The target is flagellar assembly protein H from Agathobacter, and the sequence used here may be just one domain of it.

Target sequence: MQLNYEFDRQLELERADAIEEGLEQGIKQGLEQGLEQGIEQGIEQGLEQGIELINQLNQILLSEGKYDELQKASKDKEYQKKLLAEYGLLNEKQGE

The starting design is an 85-residue minibinder: SEISEALEKYKNASKEEAKELIDWIAENLAGEMNHKDAVGVMRFMVKKGFGREEIIDAIKKILENEELSEMMRIIFEAVLRHLQN

Computed backbone of the complex, before any changes:
């Protein structure tokens, strides 16, 4: 009878510890998943915004017959940035 | 890429060593970063136990580098918006 009492008490302590560990792991996983999801959503949004910006530049360059500039911008990111600035496409405040 | 090789070399590093690597990447390699590198750097920080504010601070340091491409700047700014909301 005393051995049964000690065994039951030990099982209850082990169960309480397992529940506490599960809660801590679940909270940690939820915080990590929220952080990873925010990063992934931000990357997706940023890629879409960046592609749209480049398409706008390309449309302008094509409409003005600036084919050499288009080709150079596709290979030279500093030159591309310069063109974006010259055409007022750098989005520092508006948030398109 | 040099960034992806460095992240692999330091995959078992302590959080402190990981922070030093991220600072070094921000200061020295940001101009060569593509979006796969950006994903890798941010996932590395999460894996090393960086919290939300620590990742925000690292991204802000990357954004301070004038050699960062406009595409990468837009991506990191979008990530900041999602992390700060």

The site lies mainly along a repetitive target helix. Glycines G38, G42, G46 and G50 recur on one face, bordered by the hydrophobic L35, I39, I43 and L47 and by the polar Q41, Q45 and Q49. Residues from later in the target chain, including K81, L84 and L90, adjoin the G50 end. The binder starts with its helix 5 laid along the glycines, while its helix 3 and a little of helix 4 cover the hydrophobic border.

All structures, contacts and changes in binding described here are a computer model's predictions, not measurements. Each trial makes replacements in the best design so far, called the template, and is compared with it.

## Trial 1: M42L and E70A

With M42L in binder helix 3 and E70A in helix 5, the design outperforms the starting one in silico. L42 lies against target I39 and I43, just as the methionine does. At position 70, the glutamate rests on target L84 and L90, whereas the alanine contacts target K81. The backbone of binder loop residues E66 and L68 also gains hydrogen bonds to K81, and binder R73 picks up target E92.

Taking a negative charge away from a pair of leucines is a plausible benefit, but neither replacement is tested alone, so the credit cannot be divided. Both go into the template.

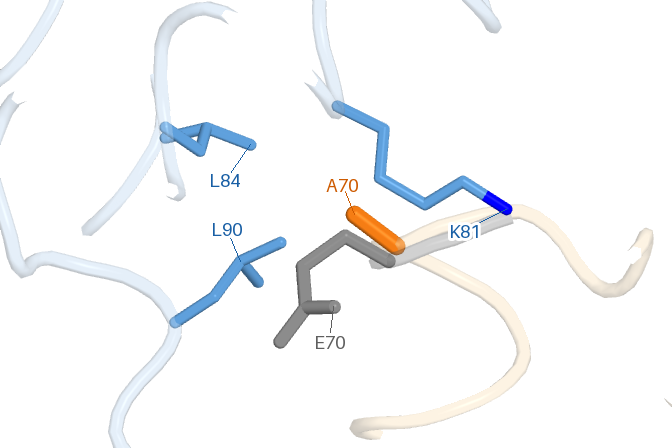
E70A near target K81, L84 and L90, with the old binder laid onto the new pose, the old side chain in gray, the new one in orange and target residues in blue. Here and below, any dashes link polar atoms that lie close in one sampled model; some don't hold up in repeat predictions, and the text doesn't count them.

## Trial 2: V39Y and I75Y

Pairing V39Y in helix 3 with I75Y in helix 5 sharply reduces predicted binding. In the template, binder V39 touches target I43, and binder I75 sits against I43, G46 and L47. With the tyrosines in place, the model cannot settle on a reliable arrangement of the complex, so there are no new contacts to read. Large rings may overcrowd the space around I43, although either replacement could be responsible. Neither is kept.

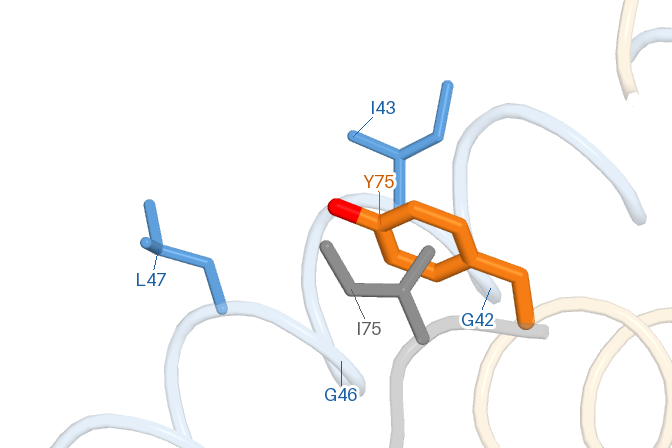
I75Y with target G42, I43, G46 and L47.

## Trial 3: V39S

V39S on its own improves predicted binding. The serine in helix 3 only grazes target I43, which the valine packs against, and binder L42 also loses its contact with I43. Meanwhile, binder M71 gains a contact with target L47.

Giving up hydrophobic packing would ordinarily be a cost, and these contacts do not clearly explain the gain. A smaller side chain may let the helices settle a little differently. S39 joins the template.

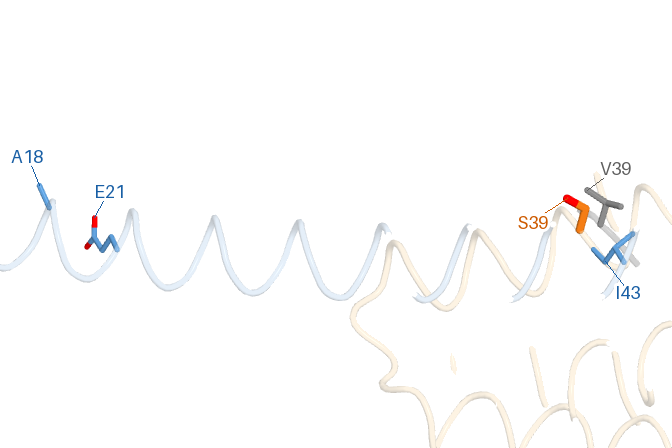
V39S with target A18, E21 and I43.

## Trial 4: A78L

The A78L variant underperforms in silico by a wide margin. Binder A78, in helix 5, lies directly over target G42. Leucine reaches further, touching Q45, G46 and Q49 as well, but the hydrogen bond from binder R81 to target Q49 disappears.

Because glycine has no side chain, a helix face rich in it lets a partner helix come very close. The leucine probably acts as a wedge in that narrow space, so touching more residues does not mean fitting better. The template keeps A78.

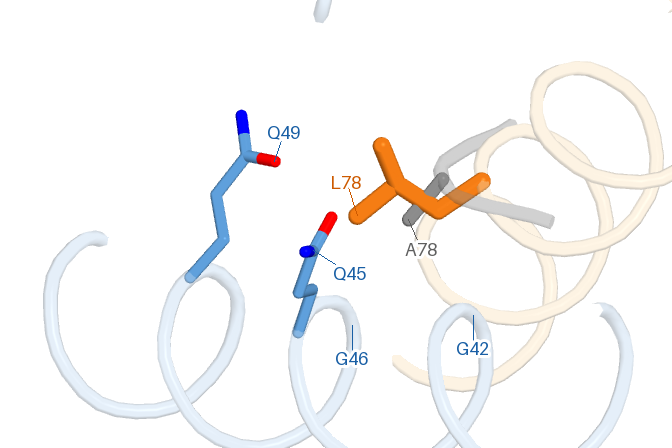
A78L with target G42, Q45, G46 and Q49.

## Trial 5: L83A

Predicted binding is greatly reduced by L83A, near the end of helix 5. The leucine makes only glancing contact with target L35 and I39, and the alanine has no consistent contact with the target. Elsewhere, binder L42 regains target I43 and binder V46 loses target E32.

The penalty is larger than such light contacts would suggest. L83 may shield the edge of the hydrophobic interface or help hold the binder's own helices in position. It stays in the template.

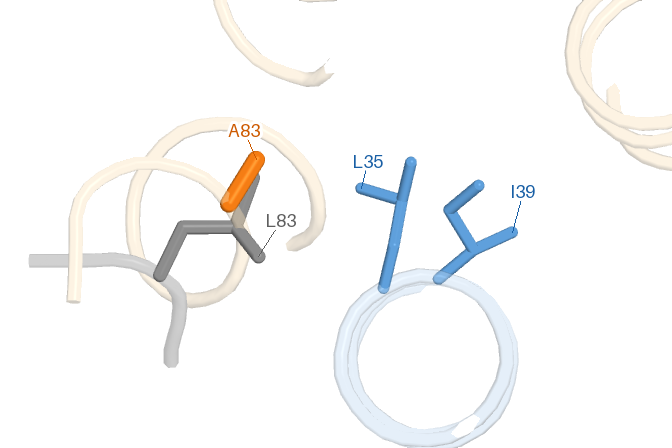
L83A with target L35 and I39.

## Trial 6: S69G and I75E

Combining S69G, in the loop before helix 5, with I75E leads to a large reduction in predicted binding. Binder S69 only brushes target K77 and K81, while I75 is set among target I43, G46 and L47. The variant has no dependable modelled complex.

Glutamate at 75 would put a charge against a nonpolar surface, which makes it the likelier cause. Glycine could also loosen the loop, however, and the trial does not separate these effects. Both replacements are dropped.

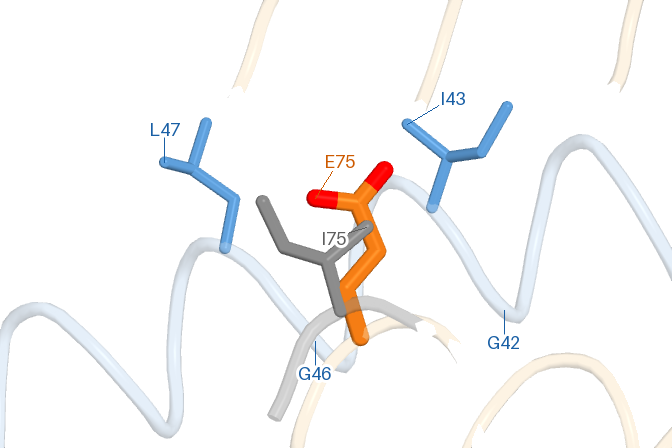
I75E with target G42, I43, G46 and L47.

## Trial 7: E66K

E66K reverses a charge in the same loop and leaves predicted binding essentially unchanged. Glutamate and lysine both allow the backbone hydrogen bond to target K81, and binder A70 gains a contact with target L90. An interaction made through the main chain need not depend on the side chain, which probably explains the tolerance. The template retains E66.

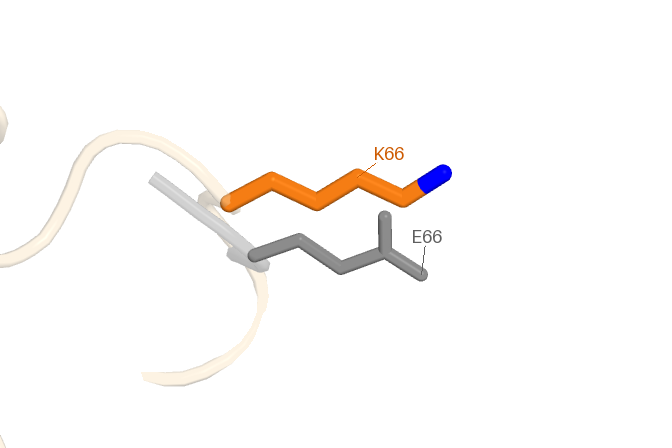
E66K, with no target residue close enough to be drawn.

## Trial 8: V46I

After V46I in helix 3, predicted binding is about the same. The valine rests on target E32 and E36, and the isoleucine keeps these while extending to L35 and I39. There appears to be room for an extra methyl group on this flank of the interface, but the added hydrophobic contact brings no clear advantage. V46 remains.

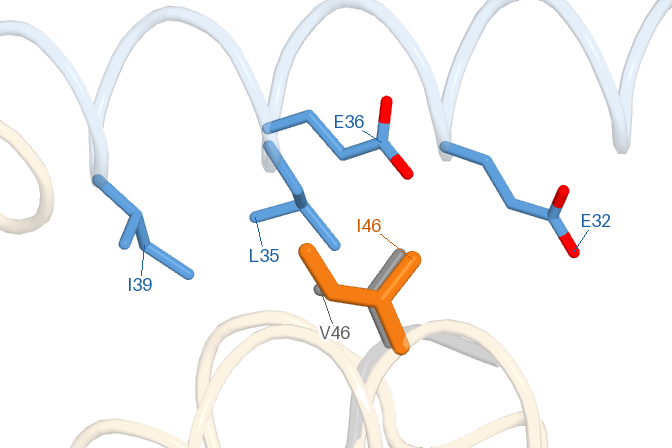
V46I with target E32, L35, E36 and I39.

## Trial 9: A70S

With A70S, near the start of helix 5, the design underperforms the template in silico. The alanine packs against target K81, whereas the serine is only loosely in touch with K81, L84 and L90. Those leucines and the hydrocarbon stem of the lysine make largely nonpolar surroundings, where a hydroxyl would give up water for little in return. Serine is also less favorable in a helix than alanine. The replacement is not adopted.

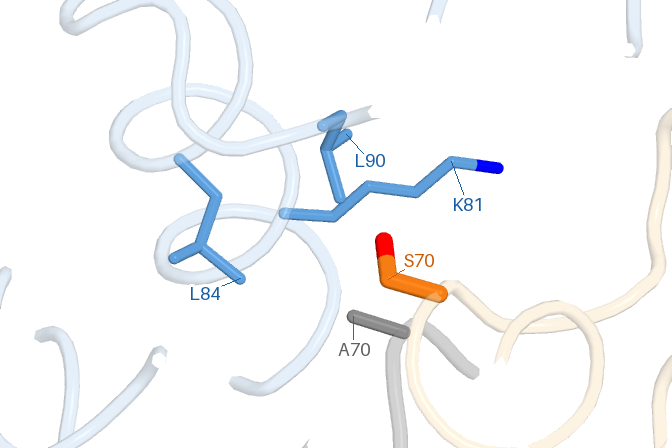
A70S with target K81, L84 and L90.

## Trial 10: M71A

Shortening the next residue of helix 5 with M71A strongly reduces predicted binding. In the template, binder M71 stretches over target L47, G50 and I51. With alanine, the model no longer places the binder with confidence. A long, flexible, nonpolar side chain can cover the hollow at G50 and meet the hydrophobic residues around it, and a methyl group presumably falls short. M71 is retained.

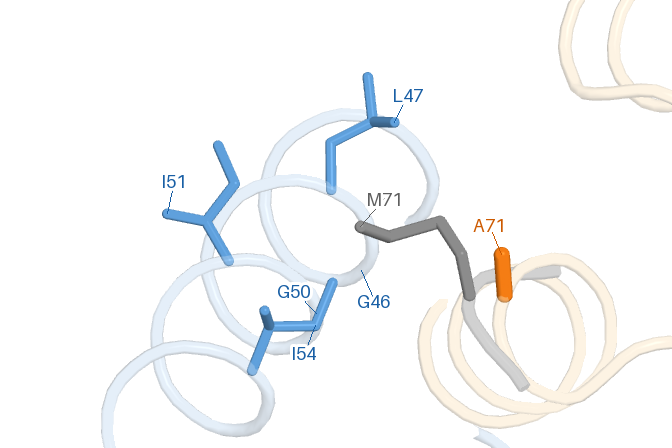
M71A with target G46, L47, G50, I51 and I54.

## Trial 11: E67R

Predicted binding shows no real change with E67R. This binder loop position skims target E78 and K81 whether it holds glutamate or arginine. With both an acidic and a basic target residue nearby, and neither closely engaged, there seems to be little reason to prefer either charge. The template stays as it is.

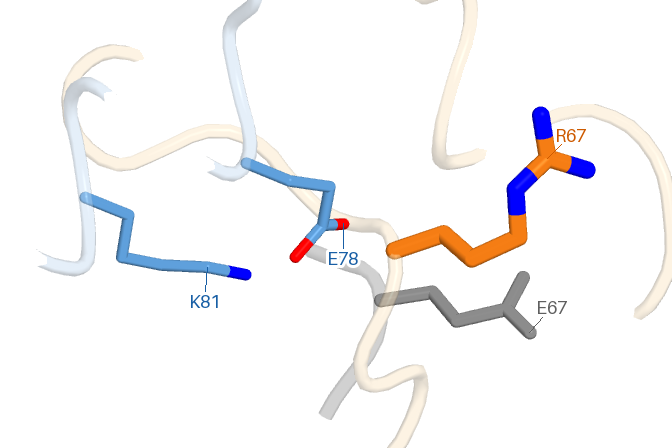
E67R with target E78 and K81.

## Trial 12: R81F

R81F, in binder helix 5, underperforms in silico. The arginine forms a hydrogen bond to target Q49, while the phenylalanine cannot make that bond and finds no lasting contact of its own. New contacts from binder L42 to target I43 and from binder A70 to target L90 do not make up the difference. This polar edge of the site appears to suit a long hydrogen-bond donor better than a nonpolar ring, and R81 is kept.

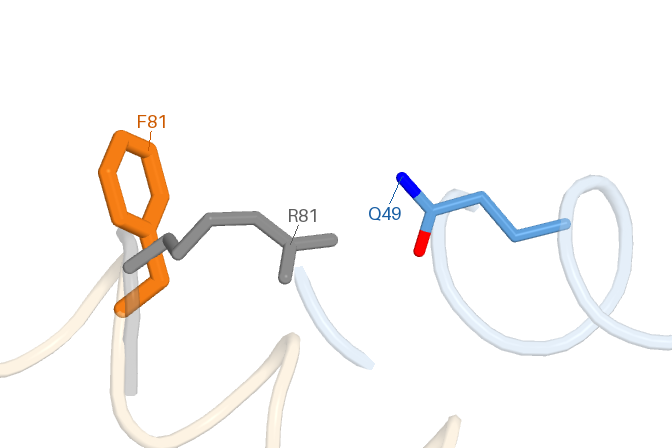
R81F with target Q49.

## Trial 13: M71N

The M71N design underperforms heavily in silico. The binder adopts a different pose, in which the asparagine touches target I54 and hydrogen-bonds to Q80, in place of methionine's packing on L47, G50 and I51. The new bond therefore belongs to a rearranged complex and is not an addition to the existing interface.

Together with M71A, this suggests that position 71 needs both length and hydrophobic character to hold the binder in register. The template keeps its methionine.

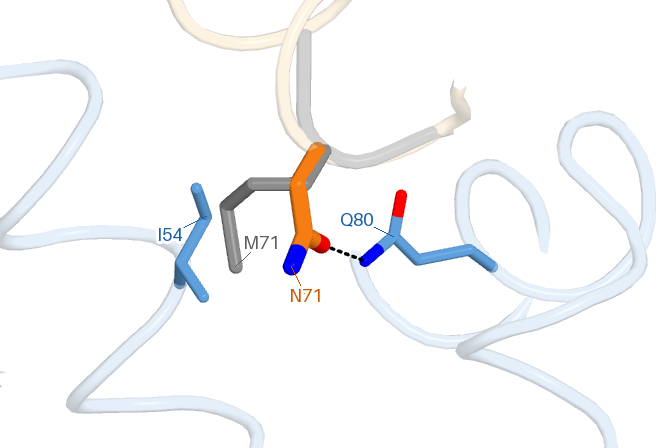
M71N with target I54 and Q80, the old binder laid onto the new pose.

## Trial 14: A70W

A70W produces a large improvement in predicted binding. Where alanine contacts only target K81, tryptophan packs against G50, I54, K81, L84 and L90, bridging the glycine-rich helix and the later part of the target chain. Binder R73 and I74 gain contacts with target Q94, and binder E77 hydrogen-bonds to it. The backbone hydrogen bonds from binder E66 and L68 to K81 are lost, as is the contact between binder M71 and target L47.

The likely explanation is a roomy, mostly nonpolar pocket that the indole ring fills and alanine leaves largely empty. This also fits the poorer result with serine, and the starting glutamate would be an awkward occupant too. W70 enters the template.

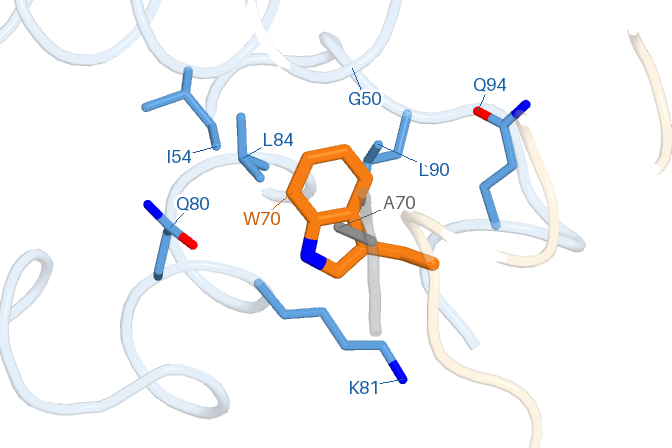
A70W with target G50, I54, Q80, K81, L84, L90 and Q94.

## Trial 15: V79Y

Predicted binding is much reduced when V79Y is made in helix 5. The valine nestles against target I39, G42 and I43. The tyrosine points toward G38 and I39 instead and forms a hydrogen bond to the backbone of L35. Binder H82 loses target Q41 and G42, and binder R52 loses target L35, although binder R43 and I74 gain I39 and Q49, respectively.

As with A78L, extra bulk near G42 seems to disturb the close fit of the helices, and a new hydrogen bond does not repay that. V79 stays.

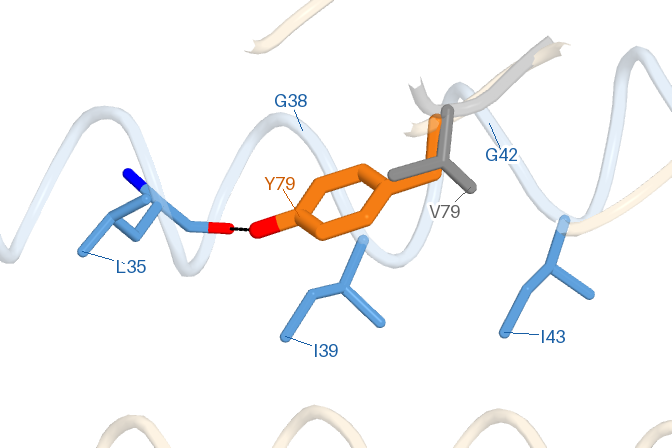
V79Y with target L35, G38, I39, G42 and I43.

## Trial 16: H82Y

H82Y leaves predicted binding roughly unchanged. Both rings lie against target G38, Q41 and G42. The histidine's hydrogen bond to Q45 gives way to packing by the tyrosine, and binder I74 gains a contact with target Q49. A flat ring seems to suit this spot near the end of helix 5, with that particular hydrogen bond being replaceable. The template keeps H82.

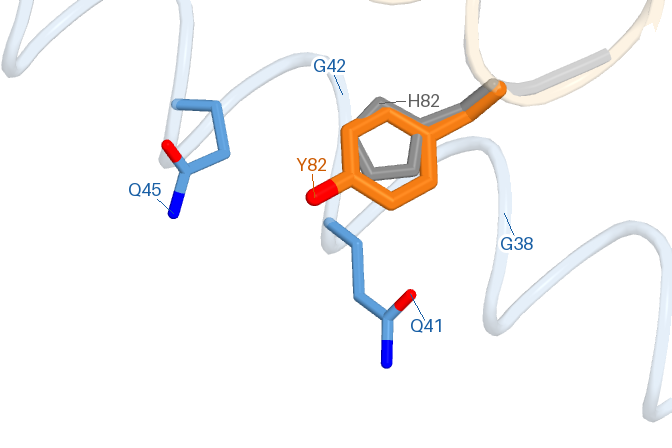
H82Y with target G38, Q41, G42 and Q45.

## Trial 17: G51M

With G51M, in the loop between binder helices 3 and 4, predicted binding is effectively unchanged. The glycine lies just within reach of target L35, and the methionine makes no persistent contact with the target. The added side chain probably points away from the interface, where its hydrophobic surface has nothing to contribute. It is not carried forward.

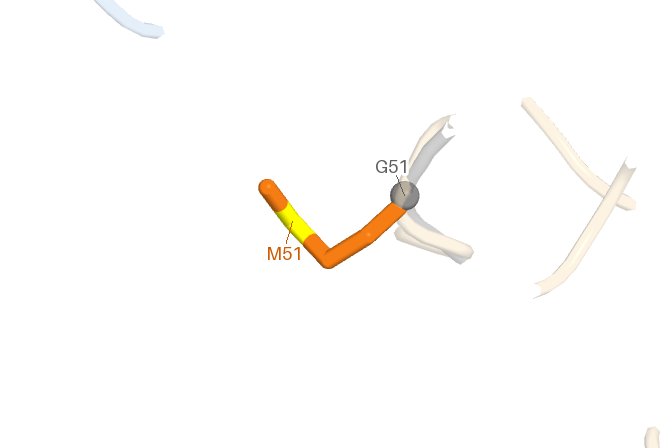
G51M, with no target residue near enough to be drawn.

## The final design

The best design overall is the template from trial 14, which differs from the start by V39S, M42L and E70W. It far outperforms the starting design in silico, and its interface is predicted with confidence.

Final sequence: SEISEALEKYKNASKEEAKELIDWIAENLAGEMNHKDASGVLRFMVKKGFGREEIIDAIKKILENEELSWMMRIIFEAVLRHLQN

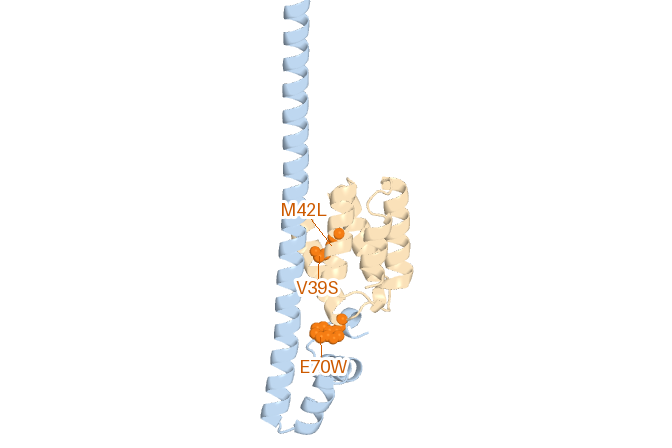
The whole final complex, with the target in pale blue, the binder in pale orange and the side chains that differ from the start as orange spheres.

## What this target wants from a binder

The predictions favor a binder helix that lies close along the target's glycine face, anchored at one end by a large hydrophobic side chain. Tryptophan is the best residue tried at binder position 70, where it meets target G50, I54, K81, L84 and L90. Beside it, position 71 favors a long nonpolar residue such as methionine over G50. Near target G42, compact side chains are preferred: alanine at 78 and valine at 79. Isoleucine at 75 suits the surface formed by target I43, G46 and L47, though it is only tested in combination with other changes.

At the edges, the model favors keeping L83 and an R81 that can hydrogen-bond to target Q49, and it accepts either histidine or tyrosine at 82. In helix 3, serine does better than valine at 39, for uncertain reasons, and 46 takes valine or isoleucine. Loop positions 51, 66 and 67 tolerate the replacements tried but gain nothing from them.

The things to avoid are added bulk at 78 and 79, short or polar side chains at 70 and 71, trimming L83, and giving up the hydrogen-bond donor at 81. Extra contacts or a new hydrogen bond are not expected to help if they disturb the close fit against the target helix.